The binder in this run covered a patch on a bacterial sulfurtransferase made of one exposed helix, the start of a second and the loops beside them. The surface mixed small serines and valines with longer charged and polar side chains. The binder was an 80-residue helical miniprotein. All structures and outcomes described here were computed, and none was measured in the laboratory.

Target sequence: MSDTMTPEELEQKLKGGNPPQVLDVRRKTDRESDPAMIPGAEWKDPEQVGEWGAALGSREVVVYCARGGSVSRSVQENLRQKNIDAKFIEGGLEAWKRSGRSVEKP

Starting binder: SESFSSLPEEEQEEIVEKVMKRAVRADDPEDVPKEDIEILAEYLDKNPEKFVKLVVKYDDPPDEVFEYILKLKEERERRQ

In silico complex, binder last:
Amino acid sequence: MSDTMTPEELEQKLKGGNPPQVLDVRRKTDRESDPAMIPGAEWKDPEQVGEWGAALGSREVVVYCARGGSVSRSVQENLRQKNIDAKFIEGGLEAWKRSGRSVEKP
Amino acid sequence: SESFSSLPEEEQEEIVEKVMKRAVRADDPEDVPKEDIEILAEYLDKNPEKFVKLVVKYDDPPDEVFEYILKLKEERERRQ
Repeated sequence: MSDTMTPEELEQKLKGGNPPQVLDVRRKTDRESDPAMIPGAEWKDPEQVGEWGAALGSREVVVYCARGGSVSRSVQENLRQKNIDAKFIEGGLEAWKRSGRSVEKP
Repeated sequence: SESFSSLPEEEQEEIVEKVMKRAVRADDPEDVPKEDIEILAEYLDKNPEKFVKLVVKYDDPPDEVFEYILKLKEERERRQ
């Protein structure tokens, strides 16, 4: 589906010429318990999506949370209402890690 | 006609919080009453930022419940 992206698809886009901006939208508590992030990702507080979402530029946006559940979906819907078509990572950070792909630590 | 929409915002927030709590704790997403889904869909449409805060607070409703919310929003948008 065009509204999600697998870890493999994201990795290929990160290696390409126009990589998406990757936003970690995990709850603060999830981030504190596991500070690892997808390489190049920037954390954005999901509770502040109204503020930071309005400031996003024209680059492709991919978001992720811990498991690819309702936090990612509700962030995606908020951005869609601002005419930003973001995708989210199927299975979130957990799927990224299960696929054997590297993470960054702050 | 809709009594939820005519309530003050503070009462709407209280009702939505209770409705979200029920949706998150349902054993089977199909057991979530349609009235609850309609309230969640309306709140997501009108208060998307506050809706995110509830999702964060209550450990995510099941994906199936959220998909039903979005389908109801799409149906309402097509009927306008």

Binder helix 4 lay across target P46, S70, V71, S74 and N78. The loop after it approached target R27, and helix 5 ran past target R73 and E77. Each mutant was compared with the parent sequence, meaning the best design up to that point. All mutations were in the binder.

## Mutant 1: position 56

V56N was predicted to weaken binding greatly. The valine in helix 4 had rested against target R27, P46 and E47, with its backbone hydrogen-bonded to R27. With asparagine, the model could not place the binder reliably. A polar amide probably made a poor partner for the proline ring and the neighbouring hydrocarbon stems.

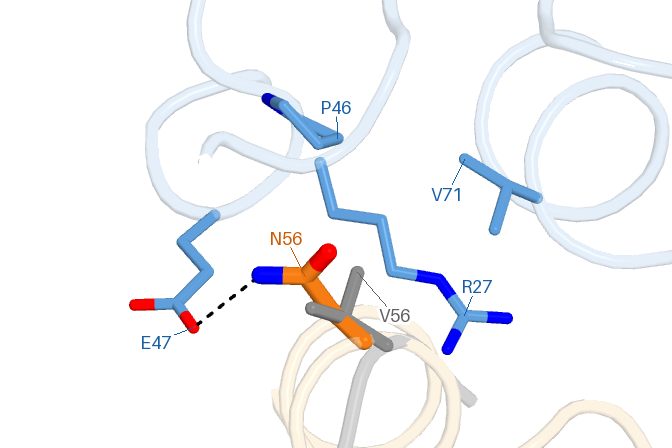
V56N beside target R27, P46 and E47, with the old side chain gray, the new one orange and the target blue. Each close-up shows one of several predicted models, with close polar atoms joined by dashes; the text follows the consensus of the predictions, so the two can differ.

## Mutant 2: positions 46 and 49

With K46E+E49D, predicted affinity increased. Position 46, in helix 3, made no lasting target contact either way. In helix 4, the shorter D49 kept the salt bridge to target K82 and hydrogen-bonded to N78 through its side chain instead of its backbone. Binder V52 gained contact with target V75 and N78, and V55 with S74. This suggested a closer fit, though neither mutation was tested alone. The pair entered the parent sequence.

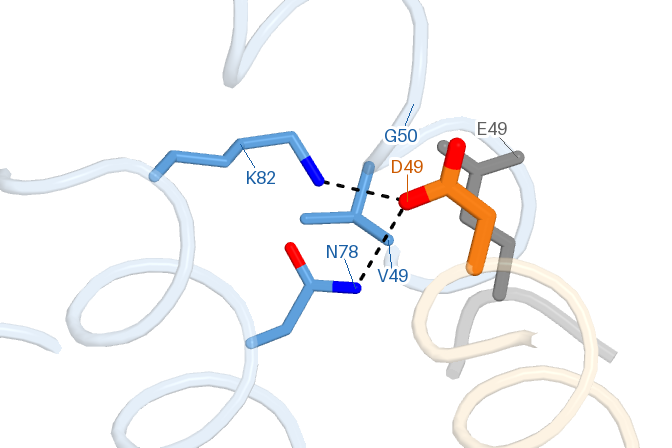
E49D with target G50, N78 and K82.

## Mutant 3: positions 48 and 70

P48Y+L70D was predicted to impair binding. Tyrosine kept the backbone bond to target N78 and reached K82 as well as Q81. In helix 5, leucine had leaned on target E77, and aspartate put a negative charge beside that glutamate. Repulsion was a plausible cause, but losing the proline could also have mattered.

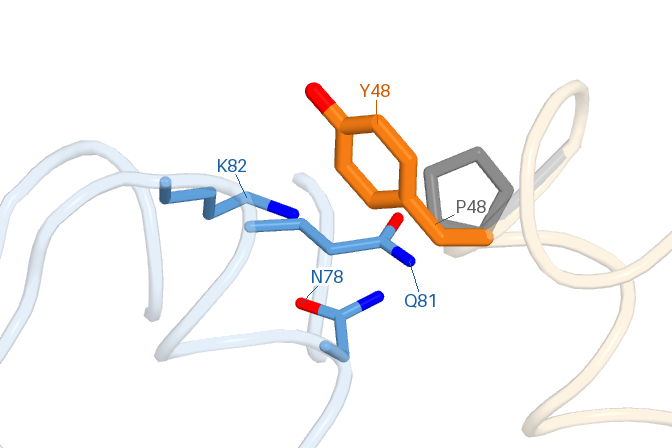
P48Y near target N78, Q81 and K82.

## Mutant 4: positions 66 and 67

F66R+E67K left predicted binding essentially unchanged, and the parent sequence stayed. In helix 5, F66 had lain against target R73 and S74, whereas arginine brought a like charge near R73. Lysine lost the faint contact E67 had made with R73. Binder D59 gained a hydrogen bond to target S70, but other packing was lost, so the contacts did not readily explain the tolerance.

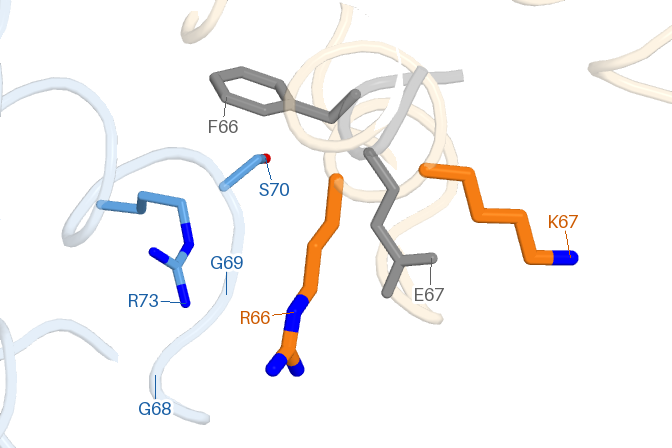
F66R+E67K near target S70 and R73, with the old binder superimposed on the new pose.

## Mutant 5: position 55

V55D was less likely to bind, by the model. The helix 4 valine had sat against target S70, V71 and S74. Aspartate stayed there, hydrogen-bonding to both serines and the V71 backbone, but the backbone bond to target R27 disappeared. The new bonds may not have repaid the cost of stripping water from a carboxylate.

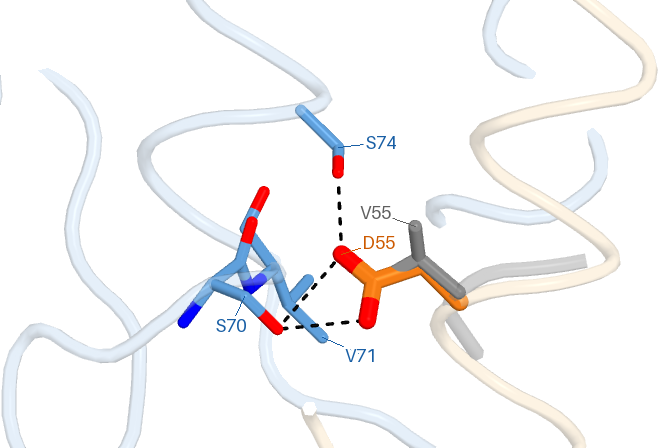
V55D among target S70, V71 and S74.

## Mutant 6: positions 56 and 60

Predicted affinity decreased with V56G+D60E. Glycine kept the backbone bond to target R27 but gave up the valine's packing against R27, P46, E47 and V71. In the loop, E60 reached a salt bridge with target R67. The emptied space at 56 seemed the likelier cause, consistent with a need for nonpolar bulk there.

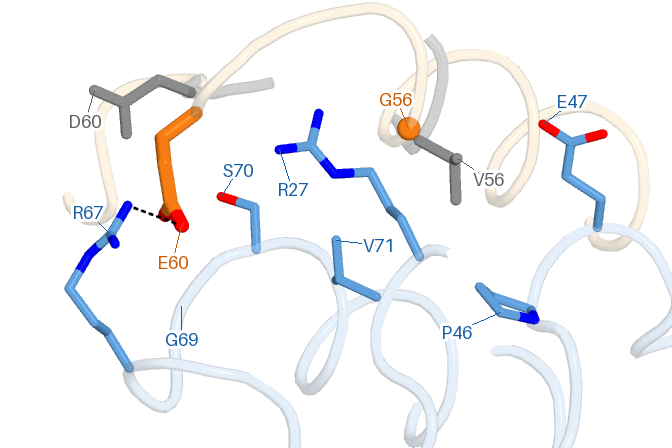
V56G+D60E with target R27, P46, E47 and R67.

## Mutant 7: positions 55 and 70

V55H+L70Q was predicted to diminish binding sharply. Histidine touched target S70 and S74 but not V71, and glutamine lost the leucine's contact with target E77. Binder L44 also left E77, and the backbone bonds from binder 55 and 56 to target R27 vanished. Both ends of the interface had loosened, and this mutant could not show which mutation was responsible.

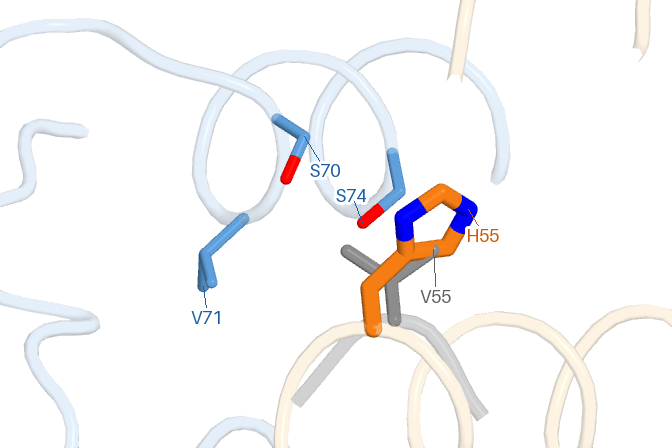
V55H beside target S70, V71 and S74.

## Mutant 8: position 52

By the model, V52F was far less likely to bind. The valine, central to helix 4, had nestled among target P46, V49, S74, V75 and N78. Phenylalanine yielded no dependable docking, probably because its ring was too large for that hollow.

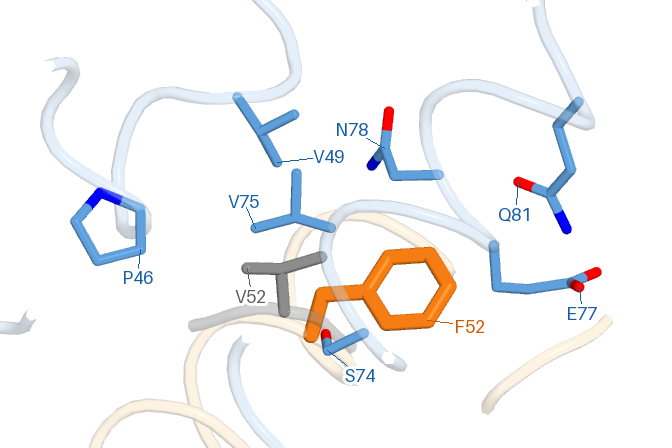
V52F with target P46, V49, S74, V75 and N78.

## Mutant 9: positions 58 and 66

Y58W+F66L made little difference to predicted affinity and was not kept. The loop tyrosine had only grazed target R27, and tryptophan made no stable contact. Leucine covered target R73 and S74 as phenylalanine had, and added S70. Binder L70 gained contact with R73, while the backbone bonds from 55 and 56 to R27 were lost. An aromatic ring at 66 appeared dispensable.

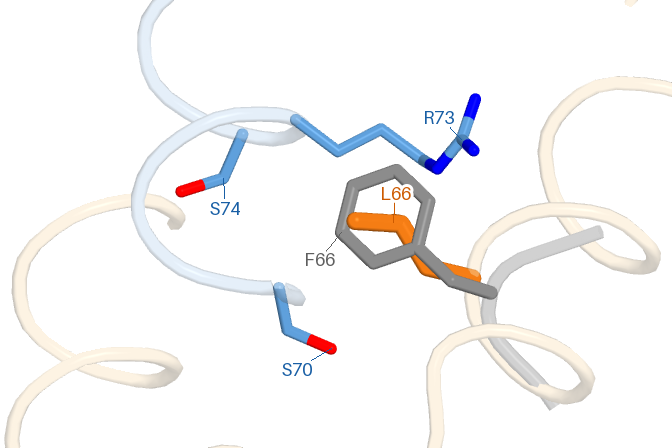
F66L against target S70, R73 and S74.

## Mutant 10: positions 59 and 67

D59E+E67D was predicted to strengthen binding. Loop position 59 only brushed target R27 before and after. At 67, a marginal contact with target R73 became a salt bridge. Backbone bonds also formed from binder D63 to R73 and from binder L44 to target Q81. The shorter acid may have met the arginine at a better angle, although its effect was not isolated. This became the parent sequence.

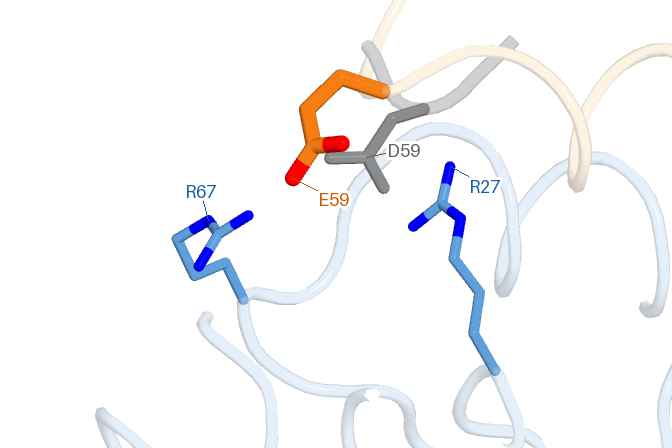
D59E near target R27 and R67.

## Mutant 11: positions 55 and 59

The model predicted weaker binding for V55T+E59Q. Threonine hydrogen-bonded to target S74 but lost the valine's contact with V71 and its backbone bond to R27. Glutamine lay against target R27 and bonded through its backbone to S70, yet binder Y58 lost its own backbone bond to R27. The weaker hold there, or the charge removed near that arginine, may have outweighed the gains.

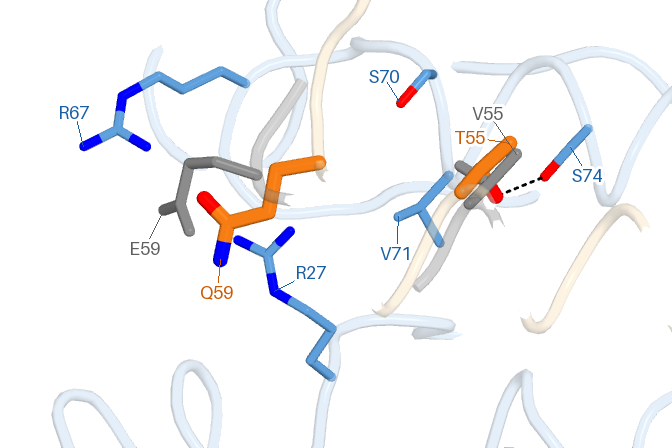
V55T+E59Q with target R27, S70, V71 and S74.

## Mutant 12: positions 52 and 55

V52W+V55T was predicted to impair binding severely. The two valines had spanned the target from P46 to S70 and N78, and the mutant could not be positioned with any certainty. Threonine may have contributed, but the result echoed V52F and again suggested that position 52 had no room for an aromatic ring.

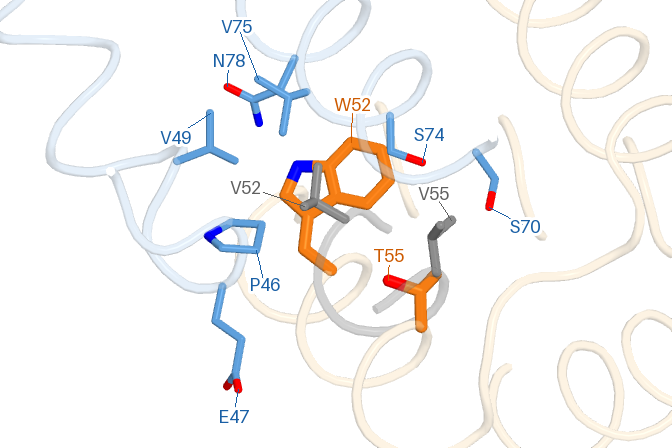
V52W+V55T with target P46, V49, S70, S74 and V75.

## Mutant 13: positions 59 and 66

Predicted affinity fell steeply with E59L+F66D. Leucine traded a slight contact with target R27 for one with S70. Aspartate bonded to the S70 backbone but abandoned the phenylalanine's packing on target S70, R73 and S74. Binder L44 and P48 came away from target Q81, suggesting a shifted pose. Since arginine and leucine had been tolerated in other pairs, position 66 may have needed a substantial hydrocarbon portion.

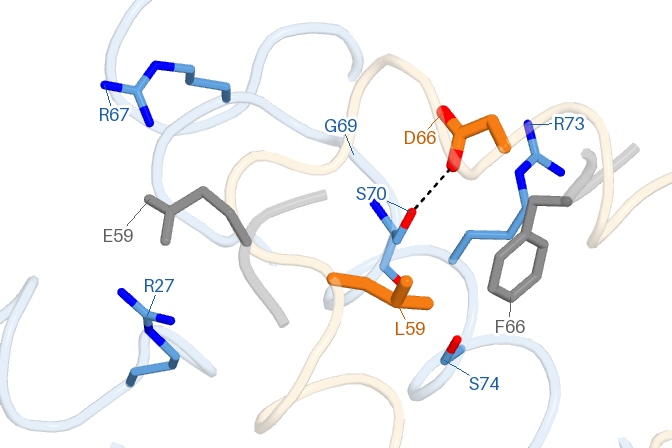
E59L+F66D near target R27, S70, R73 and S74.

## Mutant 14: positions 49 and 61

D49A+P61A was much less likely to bind, according to the model. Alanine at 49 lost the hydrogen bond to target N78 and the salt bridge to K82. In the loop, alanine lost the proline's contact with target S70. A new salt bridge from binder E59 to target R27 did not compensate. The missing polar anchor, a more flexible loop or both could have been responsible.

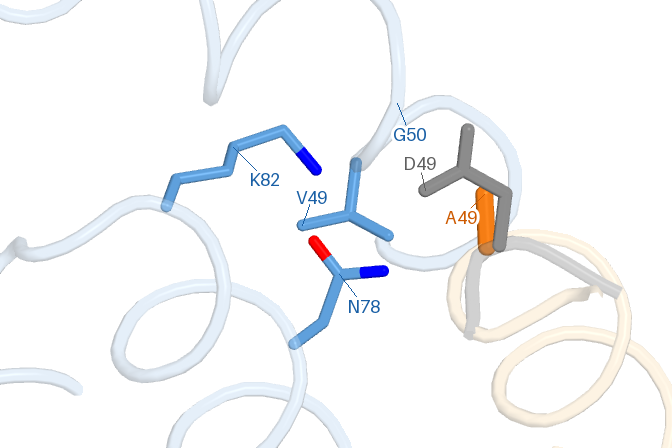
D49A beside target G50, N78 and K82.

## Mutant 15: position 70

L70Y was predicted to diminish binding. Tyrosine still touched target E77, but binder L44 lost its contacts with E77 and Q81, and binder P48 left Q81. The larger ring probably crowded this edge of the interface.

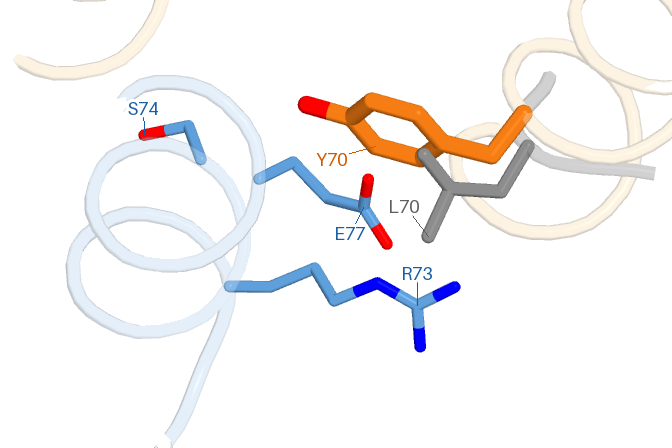
L70Y with target R73, S74 and E77.

## Mutant 16: position 44

With L44K, predicted affinity decreased. The helix 3 leucine had rested on target E77 and made a backbone bond to Q81. Lysine replaced these with a salt bridge to E77, while binder P48, F51 and D63 lost target contacts. An exposed ion pair was apparently worth less than the leucine's packing.

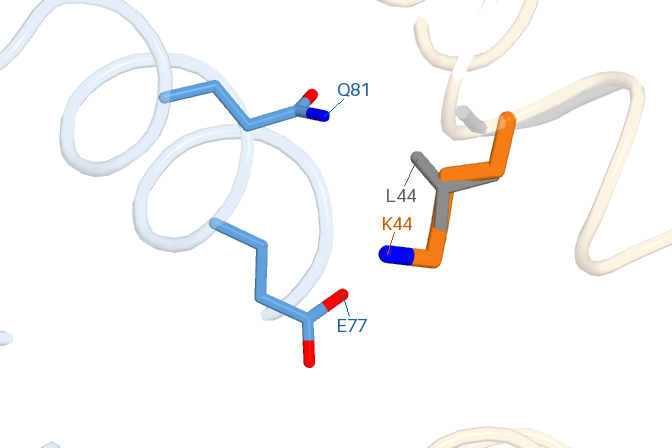
L44K near target E77 and Q81.

## Mutant 17: positions 53 and 67

K53H+D67W was predicted to weaken binding. In helix 4, histidine kept the lysine's contact with target E47 and added a hydrogen bond to its backbone. Tryptophan gave up the salt bridge to target R73 and found no other partner. That loss was a plausible cause, though removing the positive charge near E47 might also have counted.

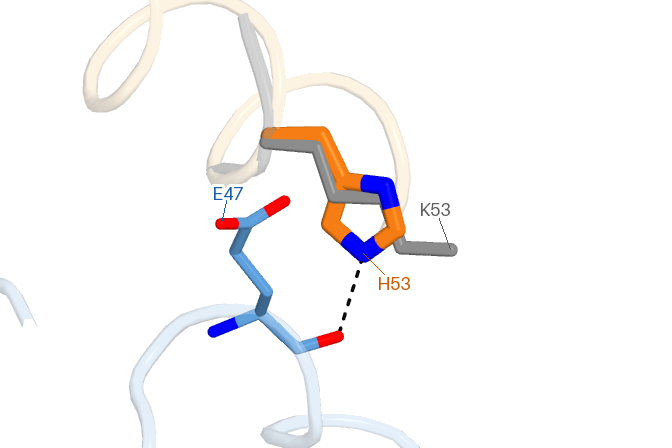
K53H beside target E47.

## Mutant 18: position 55

V55H alone was predicted to boost binding, and it joined the parent sequence. Histidine lost the valine's contact with target V71 but stayed against S70 and S74, kept the backbone bond to R27 and hydrogen-bonded to S70. Binder contacts with target Q81 were lost, as was that of P61 with S70. The ring seemed to offer both packing and a polar bond without the charge of aspartate. This cast suspicion on L70Q in mutant 7, although the parent sequence had also changed since then.

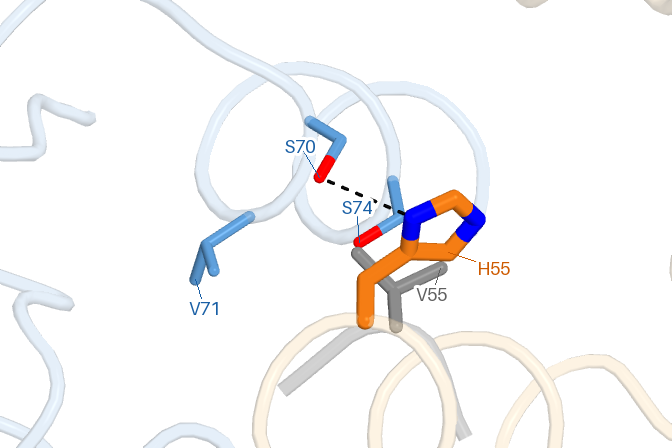
V55H with target S70, V71 and S74.

## Mutant 19: position 64

E64P caused a large drop in predicted affinity. Neither residue made lasting contact with the target, yet binder H55 and V56 lost their backbone bonds to target R27, and binder F51 left target S74. Proline near the start of helix 5 may have distorted the backbone and displaced the adjoining loop and helix 4.

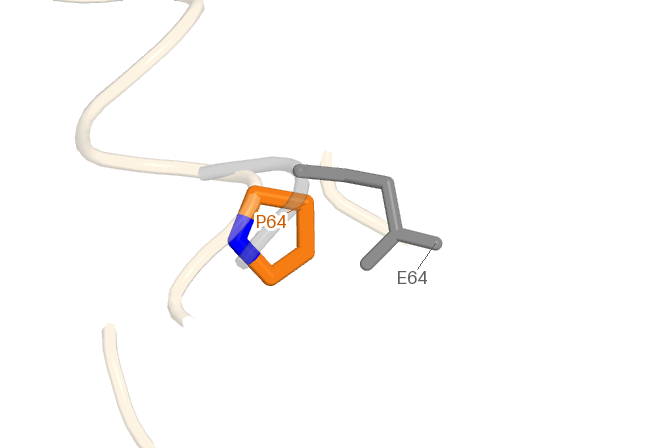
E64P, with no target residue close enough to be drawn.

## What the target wanted

The best design was mutant 18, carrying K46E+E49D+V55H+D59E+E67D. It had a confidently modelled interface and was predicted to bind far better than the starting design.

Final binder: SESFSSLPEEEQEEIVEKVMKRAVRADDPEDVPKEDIEILAEYLDENPDKFVKLHVKYEDPPDEVFDYILKLKEERERRQ

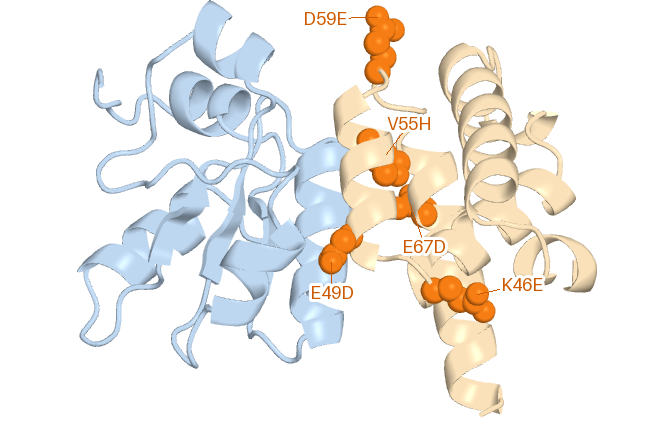
The final complex, with the target pale blue, the binder pale orange and the side chains that differ from the start as orange spheres.

The predictions favored compact nonpolar side chains at the centre, with binder V52 in the hollow by target P46 and V75, and binder V56 against P46 and E47. Histidine at 55 suited the target's serines, and leucines at 44 and 70 suited the flank of target E77. Position 66 appeared to accept several side chains with ample hydrocarbon. Around this core, the favored designs paired binder D49 with target N78 and K82, and binder D67 with target R73, although both aspartates arrived with other mutations. Backbone bonds and binder D60 held target R27.

The predictions disfavored aromatics at 52, asparagine or glycine at 56, aspartate at 55, lysine at 44, tyrosine at 70 and proline at 64. Extra hydrogen bonds or salt bridges generally did not help when they cost packing or disturbed the surrounding contacts.